# A Two-Helix Minibinder at the Tryptophan Site of a DUF6362 Protein

A tryptophan, flanked by an arginine and a tyrosine along one helix, marked the binding site on a DUF6362 domain-containing protein from the methanotrophic gill symbiont of Bathymodiolus platifrons. A 63-residue minibinder laid its first helix across these residues and its second along the neighbouring surface. All structures and binding outcomes described here came from computational prediction, not measurement.

Target sequence: MSWTEKMVAERFEACVKTLRKLPAVRMGGYVSAWPDIVYTPKEINRQEPKPIRFTALPDEITRMEETLTWIHWVNEAERHLIWLRAYRVPWRVVARKTGVPRTSAQRYWEEALRKIARCLEAERNAA

Starting binder: MKSEEFRKFKRYLLEDLIFLIGLFIEDIEEGENSSESEEIVEFFRKVYKRVLKRYQKILEAKQ

Here is the predicted structure of the unmutated complex.
Amino acid sequence: MSWTEKMVAERFEACVKTLRKLPAVRMGGYVSAWPDIVYTPKEINRQEPKPIRFTALPDEITRMEETLTWIHWVNEAERHLIWLRAYRVPWRVVARKTGVPRTSAQRYWEEALRKIARCLEAERNAA
Amino acid sequence: MKSEEFRKFKRYLLEDLIFLIGLFIEDIEEGENSSESEEIVEFFRKVYKRVLKRYQKILEAKQ
């Protein structure tokens, strides 16, 4: 399956979602969010071995880190558009924040995703 | 050559993570308090270090 604009966009969106999961670490009871946090109740004598708090999964962290390396293929303005849309900022707000008209912002965003997809395909096909 | 590419990536990554921190903090301030902001910054520092290490390995593999 070839890399598409949609797949790239989905990976950046997943990247933001994973980043939001990781700040669940509390200062007073600090437990590293890298890679996982497993919280086990003590002495419960139940069928279930232990309850697990939701944390970012190792695969989600790996994908996030991989996606973050892709930023070197596009410029700052393109990266801002990518991050705003990955955070699901509405196009109306994107235009306000960037100073770029909505239709232009959408076009530049699609072009940036296409550029990344082409770079990913080039790397996949290289020996 | 590769140190220049690594330095450029380091700058881009820092810029983007700071940008994201701003978005997360803006979202929190609309509905939460500032103590969560400090946790986000601390966490993004860890992300920064891990991604730099990964990119360095990618550059070394391109030999």

Each design was made from, and compared with, the best sequence so far, called the parent.

## Around the target's Trp83

The first design examined Leu20→Tyr + Arg50→Ile. Predicted binding was greatly diminished, and no reliable complex emerged. In the parent, Leu20 had rested against the target's Trp83, while Arg50 formed a salt bridge with its Glu65. Tyrosine may have crowded the tryptophan, and isoleucine could not pair with a carboxylate, but the two effects were not separated.

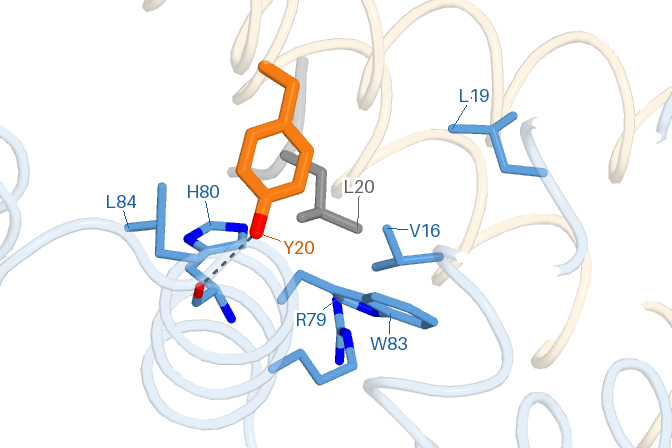
Leu20→Tyr near the target's Trp83, with the old side chain in gray, the new one in orange and target residues in blue. In every panel, a dashed line is a polar contact in that particular model; a bond that most other predictions lack is treated as absent in the text.

The sequence containing Asp16→His + Phe24→Trp was predicted to bind far more loosely, with no dependable pose. Asp16 had touched the target's Ile71, paired with its Arg79 and hydrogen-bonded to its Trp83. Phe24 had nestled among the target's Val16, Leu19, Arg20 and Tyr87. Either the loss of the negative charge or the larger ring could have been responsible.

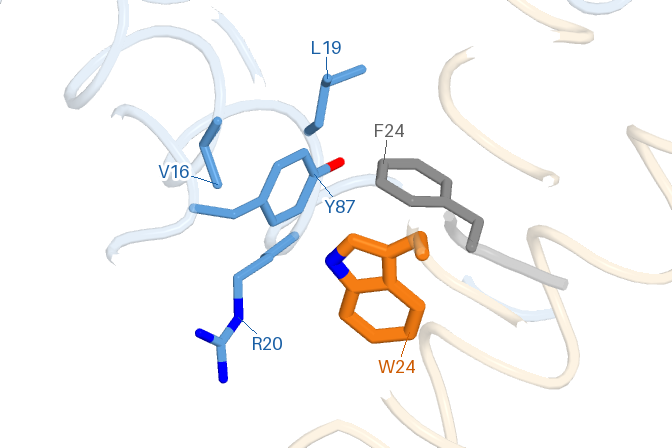
Phe24→Trp among the target's Val16, Leu19, Arg20 and Tyr87.

Following Phe19→Leu + Glu39→His, modelled binding was enhanced, and this design became the parent. The binder's new Leu19 kept the phenylalanine's contacts with the target's His80 and Trp83 but gave up Leu84. In the binder's loop, Glu39 had grazed the target's Arg26 and Met27, whereas His39 found no lasting partner. These contacts did not explain the gain, and neither mutation could be credited alone.

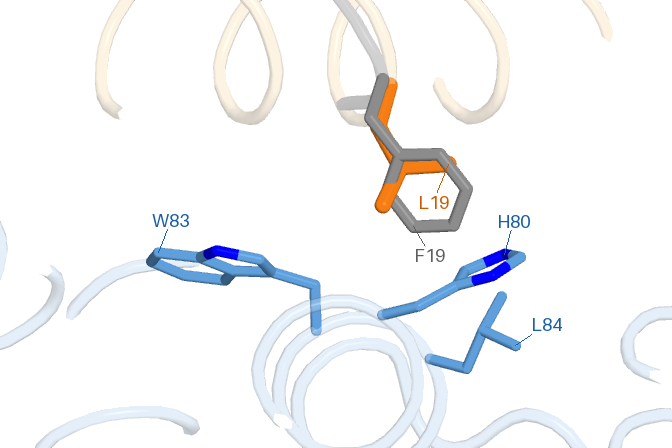
Phe19→Leu beside the target's His80, Trp83 and Leu84.

With Asp16→Trp + Phe24→Trp in place, predicted binding was much weaker than for the parent, and the binder could not be placed with confidence. An indole at position 16 offered the target's Arg79 no countercharge and needed far more room than aspartate. Because Trp24 was again present, its share of the loss remained unknown.

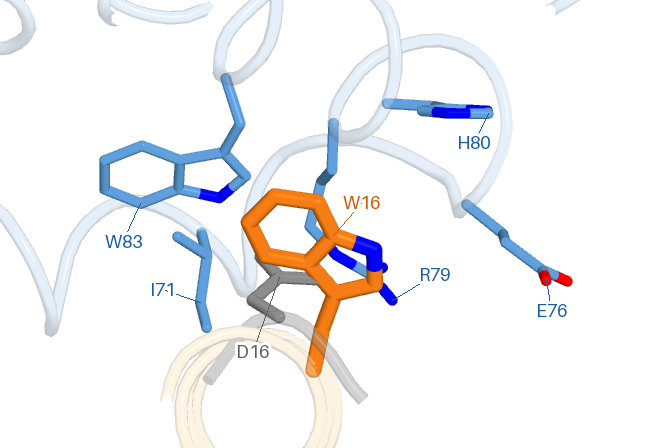
Asp16→Trp near the target's Arg79 and Trp83, with the variant overlaid on the earlier design's pose.

When the binder carried Asp16→Glu alone, it was expected to bind far less strongly, again without a credible pose. Glutamate preserved the charge and added just one methylene group. Charge was therefore apparently not enough: the shorter aspartate probably held its carboxylate at the right distance to engage both Arg79 and Trp83 of the target.

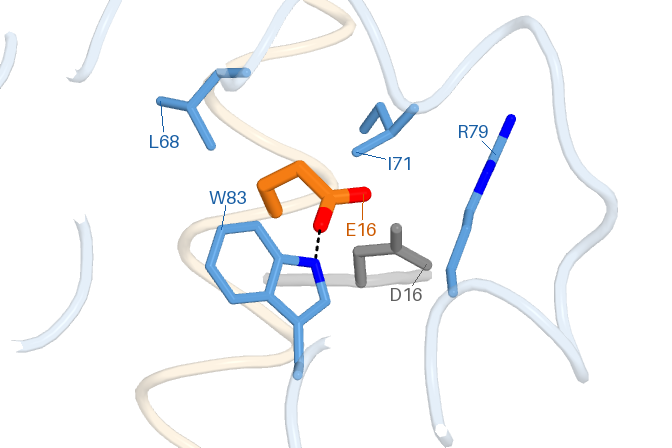
Asp16→Glu amid the target's Leu68, Ile71, Arg79 and Trp83.

## The hydrophobic flanks

The next design examined Leu23→Gly + Phe43→Val. Computed binding was sharply diminished, leaving no trustworthy arrangement. The binder's Leu23 had lain against the target's Leu84 and Tyr87, with a backbone hydrogen bond to the latter, and Phe43 had covered the target's Leu19, Leu22 and Pro23. Both mutations removed nonpolar surface, and glycine also tends to loosen helices, so the cause could not be assigned.

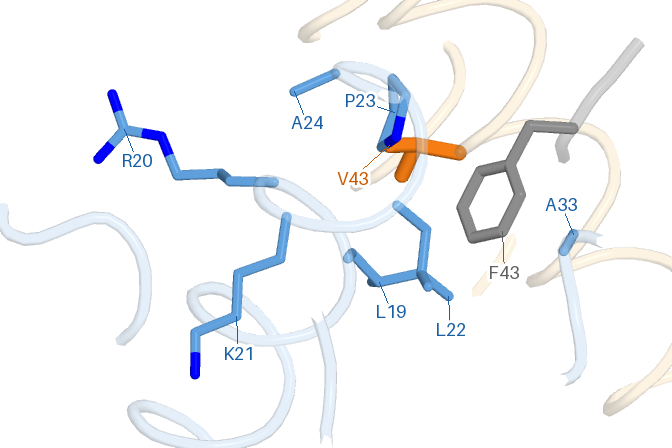
Phe43→Val near the target's Leu19, Leu22 and Pro23, with the variant overlaid on the earlier design's pose.

The sequence containing Leu13→Pro was predicted to bind much more loosely and gave no well-defined complex. Leucine had fitted against the target's Leu68 and Ile71. Proline has a shorter reach and lacks the backbone hydrogen that a helix needs, so it probably both disturbed this packing and distorted the binder near Asp16.

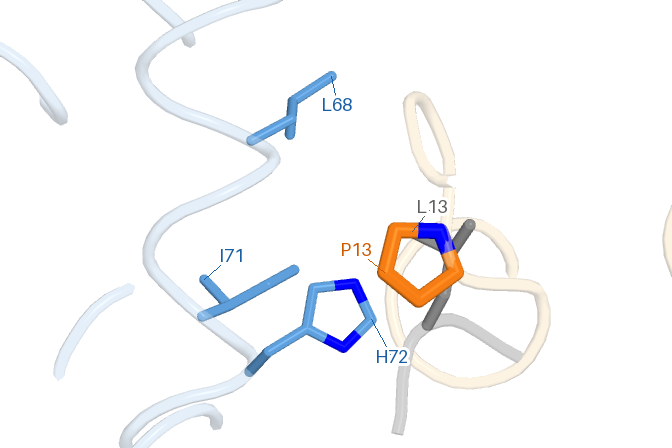
Leu13→Pro facing the target's Leu68, Ile71 and His72.

Following Tyr12→Trp, predicted binding was essentially unaltered, and the parent was retained. Tryptophan kept the tyrosine's contacts with the target's His72 and Arg79, but both it and the binder's Asp16 lost touch with Ile71. The position seemed to accept a larger aromatic ring without profiting from it.

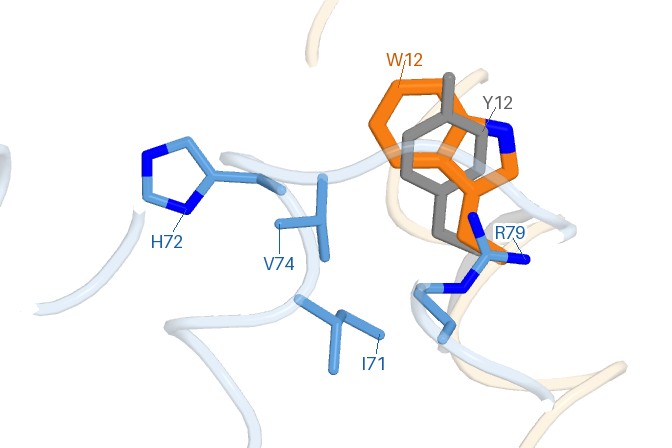
Tyr12→Trp beside the target's Ile71, His72 and Arg79.

With Phe43→Leu + Tyr55→Asp in place, modelled binding was far weaker than for the parent, and the binder adopted a different pose. Residue 43 left the target's Leu19, Leu22 and Pro23 for its Arg20 and Tyr87. Asp55 made no stable contact, whereas the tyrosine had leaned on the target's His72. Either change might have prompted the shift.

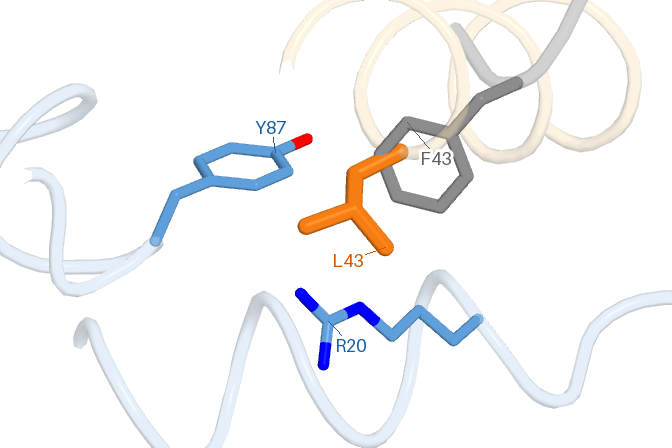
Phe43→Leu near the target's Arg20 and Tyr87, with the old binder overlaid on the new pose.

When given Tyr12→Gln + Leu13→Tyr, the binder was expected to bind much less strongly, and its position became uncertain. Glutamine removed the ring that had met the target's Ile71, His72 and Arg79. Tyrosine put a bulky, rigid group where leucine had fitted against its Leu68 and Ile71. Lost packing and crowding were both plausible causes.

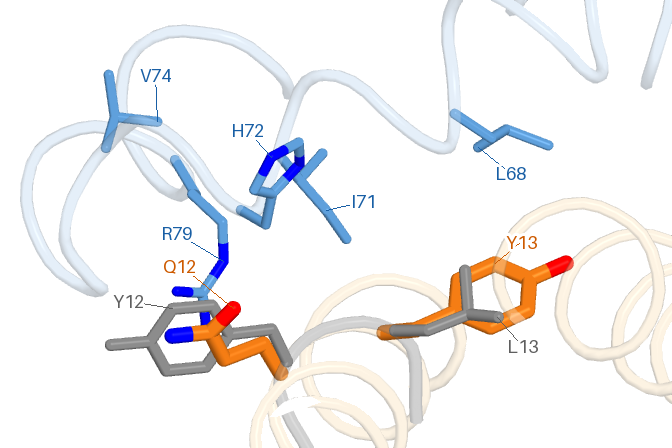
Tyr12→Gln + Leu13→Tyr near the target's Leu68, Ile71, His72 and Arg79.

## Along the binder's second helix

Another design examined Arg54→Ala, which diminished predicted binding. Arginine had stretched across the target's Glu65, Glu66 and Thr69, while alanine merely brushed Thr69. The long side chain probably supplied useful packing, and its positive charge may have suited this acidic patch even without a salt bridge.

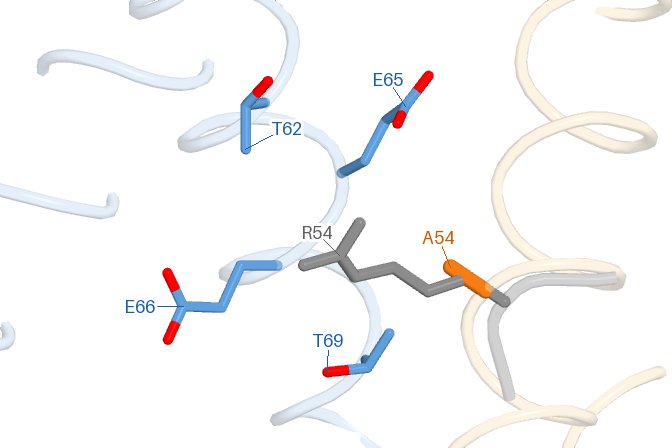
Arg54→Ala opposite the target's Glu65, Glu66 and Thr69.

The sequence containing Ile40→Gln bound with about the same tightness in the prediction and was not carried forward. Ile40 had no persistent target contact in this parent, and glutamine only skimmed the target's Leu19, Arg20 and Leu22. The binder's Asp16 also lost contact with the target's Ile71. Position 40 appeared peripheral enough to tolerate a polar residue.

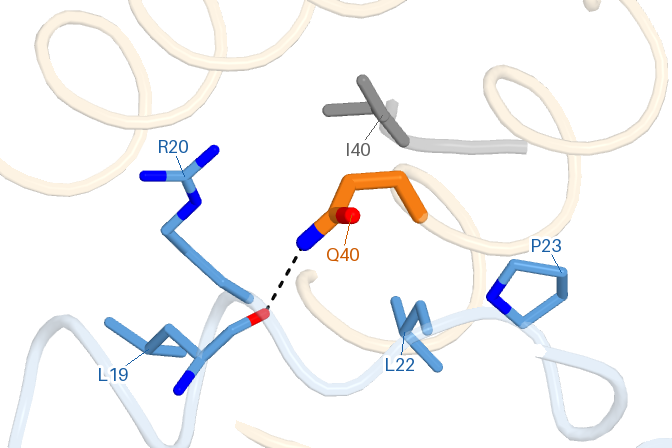
Ile40→Gln near the target's Leu19, Arg20 and Leu22.

Following Arg50→Trp, computed binding was greatly reduced. Tryptophan still touched the target's Glu65 and reached its Pro35 and Val38, but could not keep the salt bridge. The binder's Arg54 paired with Glu65 instead. Elsewhere, the binder's Leu13, Asp16 and Val47 lost contact with the target's Leu68, Ile71 and Leu19, respectively. The new outer contacts seemed to come at the expense of the central fit.

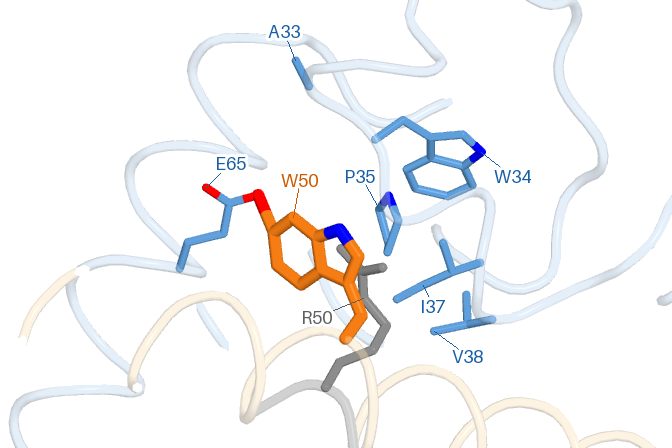
Arg50→Trp near the target's Pro35, Val38 and Glu65.

With Tyr55→His in place, predicted binding was much weaker than for the parent. Both side chains lay against the target's His72, so the contacts did not account for the loss. The smaller, more polar imidazole may have covered that residue less well or given the binder's own helices less support.

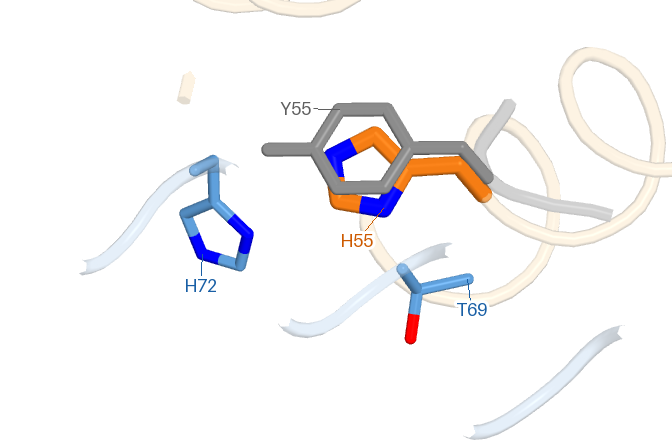
Tyr55→His beside the target's Thr69 and His72.

When altered by Phe24→Tyr + Arg50→Tyr, the binder was expected to bind far less strongly. Tyr24 touched the target's Arg20 and Pro23 but lost Val16, Leu19 and Tyr87, suggesting that the hydroxyl fitted poorly in the phenylalanine's niche. Tyr50 left the target's Glu65 for its Trp34, which the binder's Lys46 also touched. Arg54 again took over the salt bridge to Glu65 and lost contact with Glu66. Either mutation could have driven the decline.

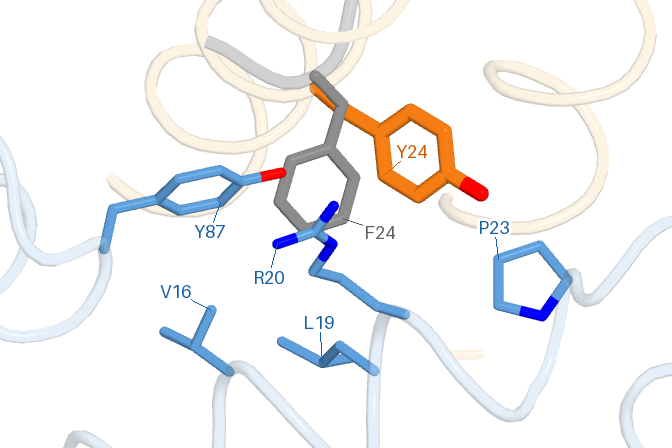
Phe24→Tyr among the target's Val16, Leu19, Arg20, Pro23 and Tyr87.

A further design examined Phe43→Asn. Predicted binding was enhanced, and the mutation was kept. Asparagine gave up the ring's packing on the target's Leu19 and Pro23, stayed against Leu22 and formed a hydrogen bond to the backbone of Pro23. A short amide probably suited the exposed backbone of this loop. The valine and leucine tried earlier, each with a second mutation, had no side-chain group able to make such a bond.

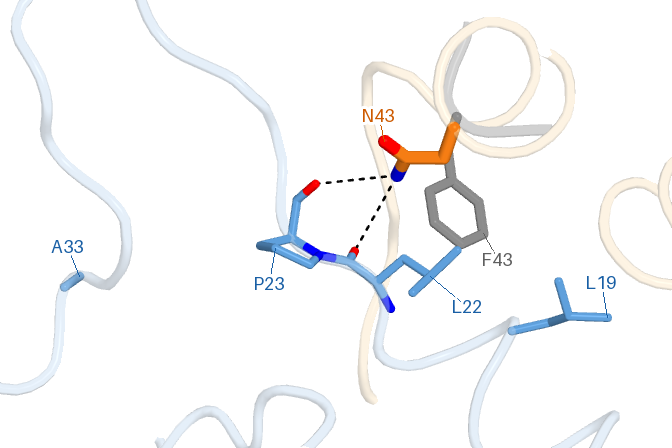
Phe43→Asn near the target's Leu19, Leu22 and Pro23.

## The assembled interface

The best design overall combined Phe19→Leu + Glu39→His + Phe43→Asn. It was predicted to bind far better than the starting binder, with a confidently modelled interface. In this complex, His39 rested on the target's Ala24, and the binder's Lys62 paired with the target's Glu123.

Final binder: MKSEEFRKFKRYLLEDLILLIGLFIEDIEEGENSSESEHIVENFRKVYKRVLKRYQKILEAKQ

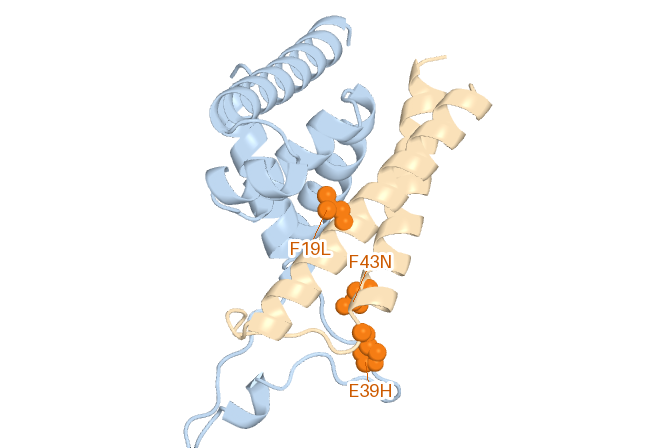
The final complex, with the target in pale blue, the binder in pale orange and side chains that differ from the start as orange spheres.

On the binder's first helix, the predictions favored aspartate at position 16 to engage the target's Arg79 and Trp83, leucine at 13, and tyrosine or tryptophan at 12. The best design also had leucines at 19, 20 and 23 and phenylalanine at 24, although these positions were varied only in pairs of mutations. Its Glu15, Glu26 and Asp27, never varied, paired with the target's Arg79, Lys97 and Arg20, respectively.

On the second helix, the predictions favored asparagine at 43 for the target's loop backbone, arginines at 50 and 54 for the acidic patch around its Glu65, and tyrosine at 55 against its His72. Position 40 tolerated glutamine. The predictions argued against lengthening Asp16, putting proline at 13, shortening Arg54, or replacing Arg50 or Tyr55 with the residues tried. Every design that enlarged Phe24 also fared poorly. Overall, the modelled site favored close-fitting nonpolar side chains and precisely placed polar groups over added bulk.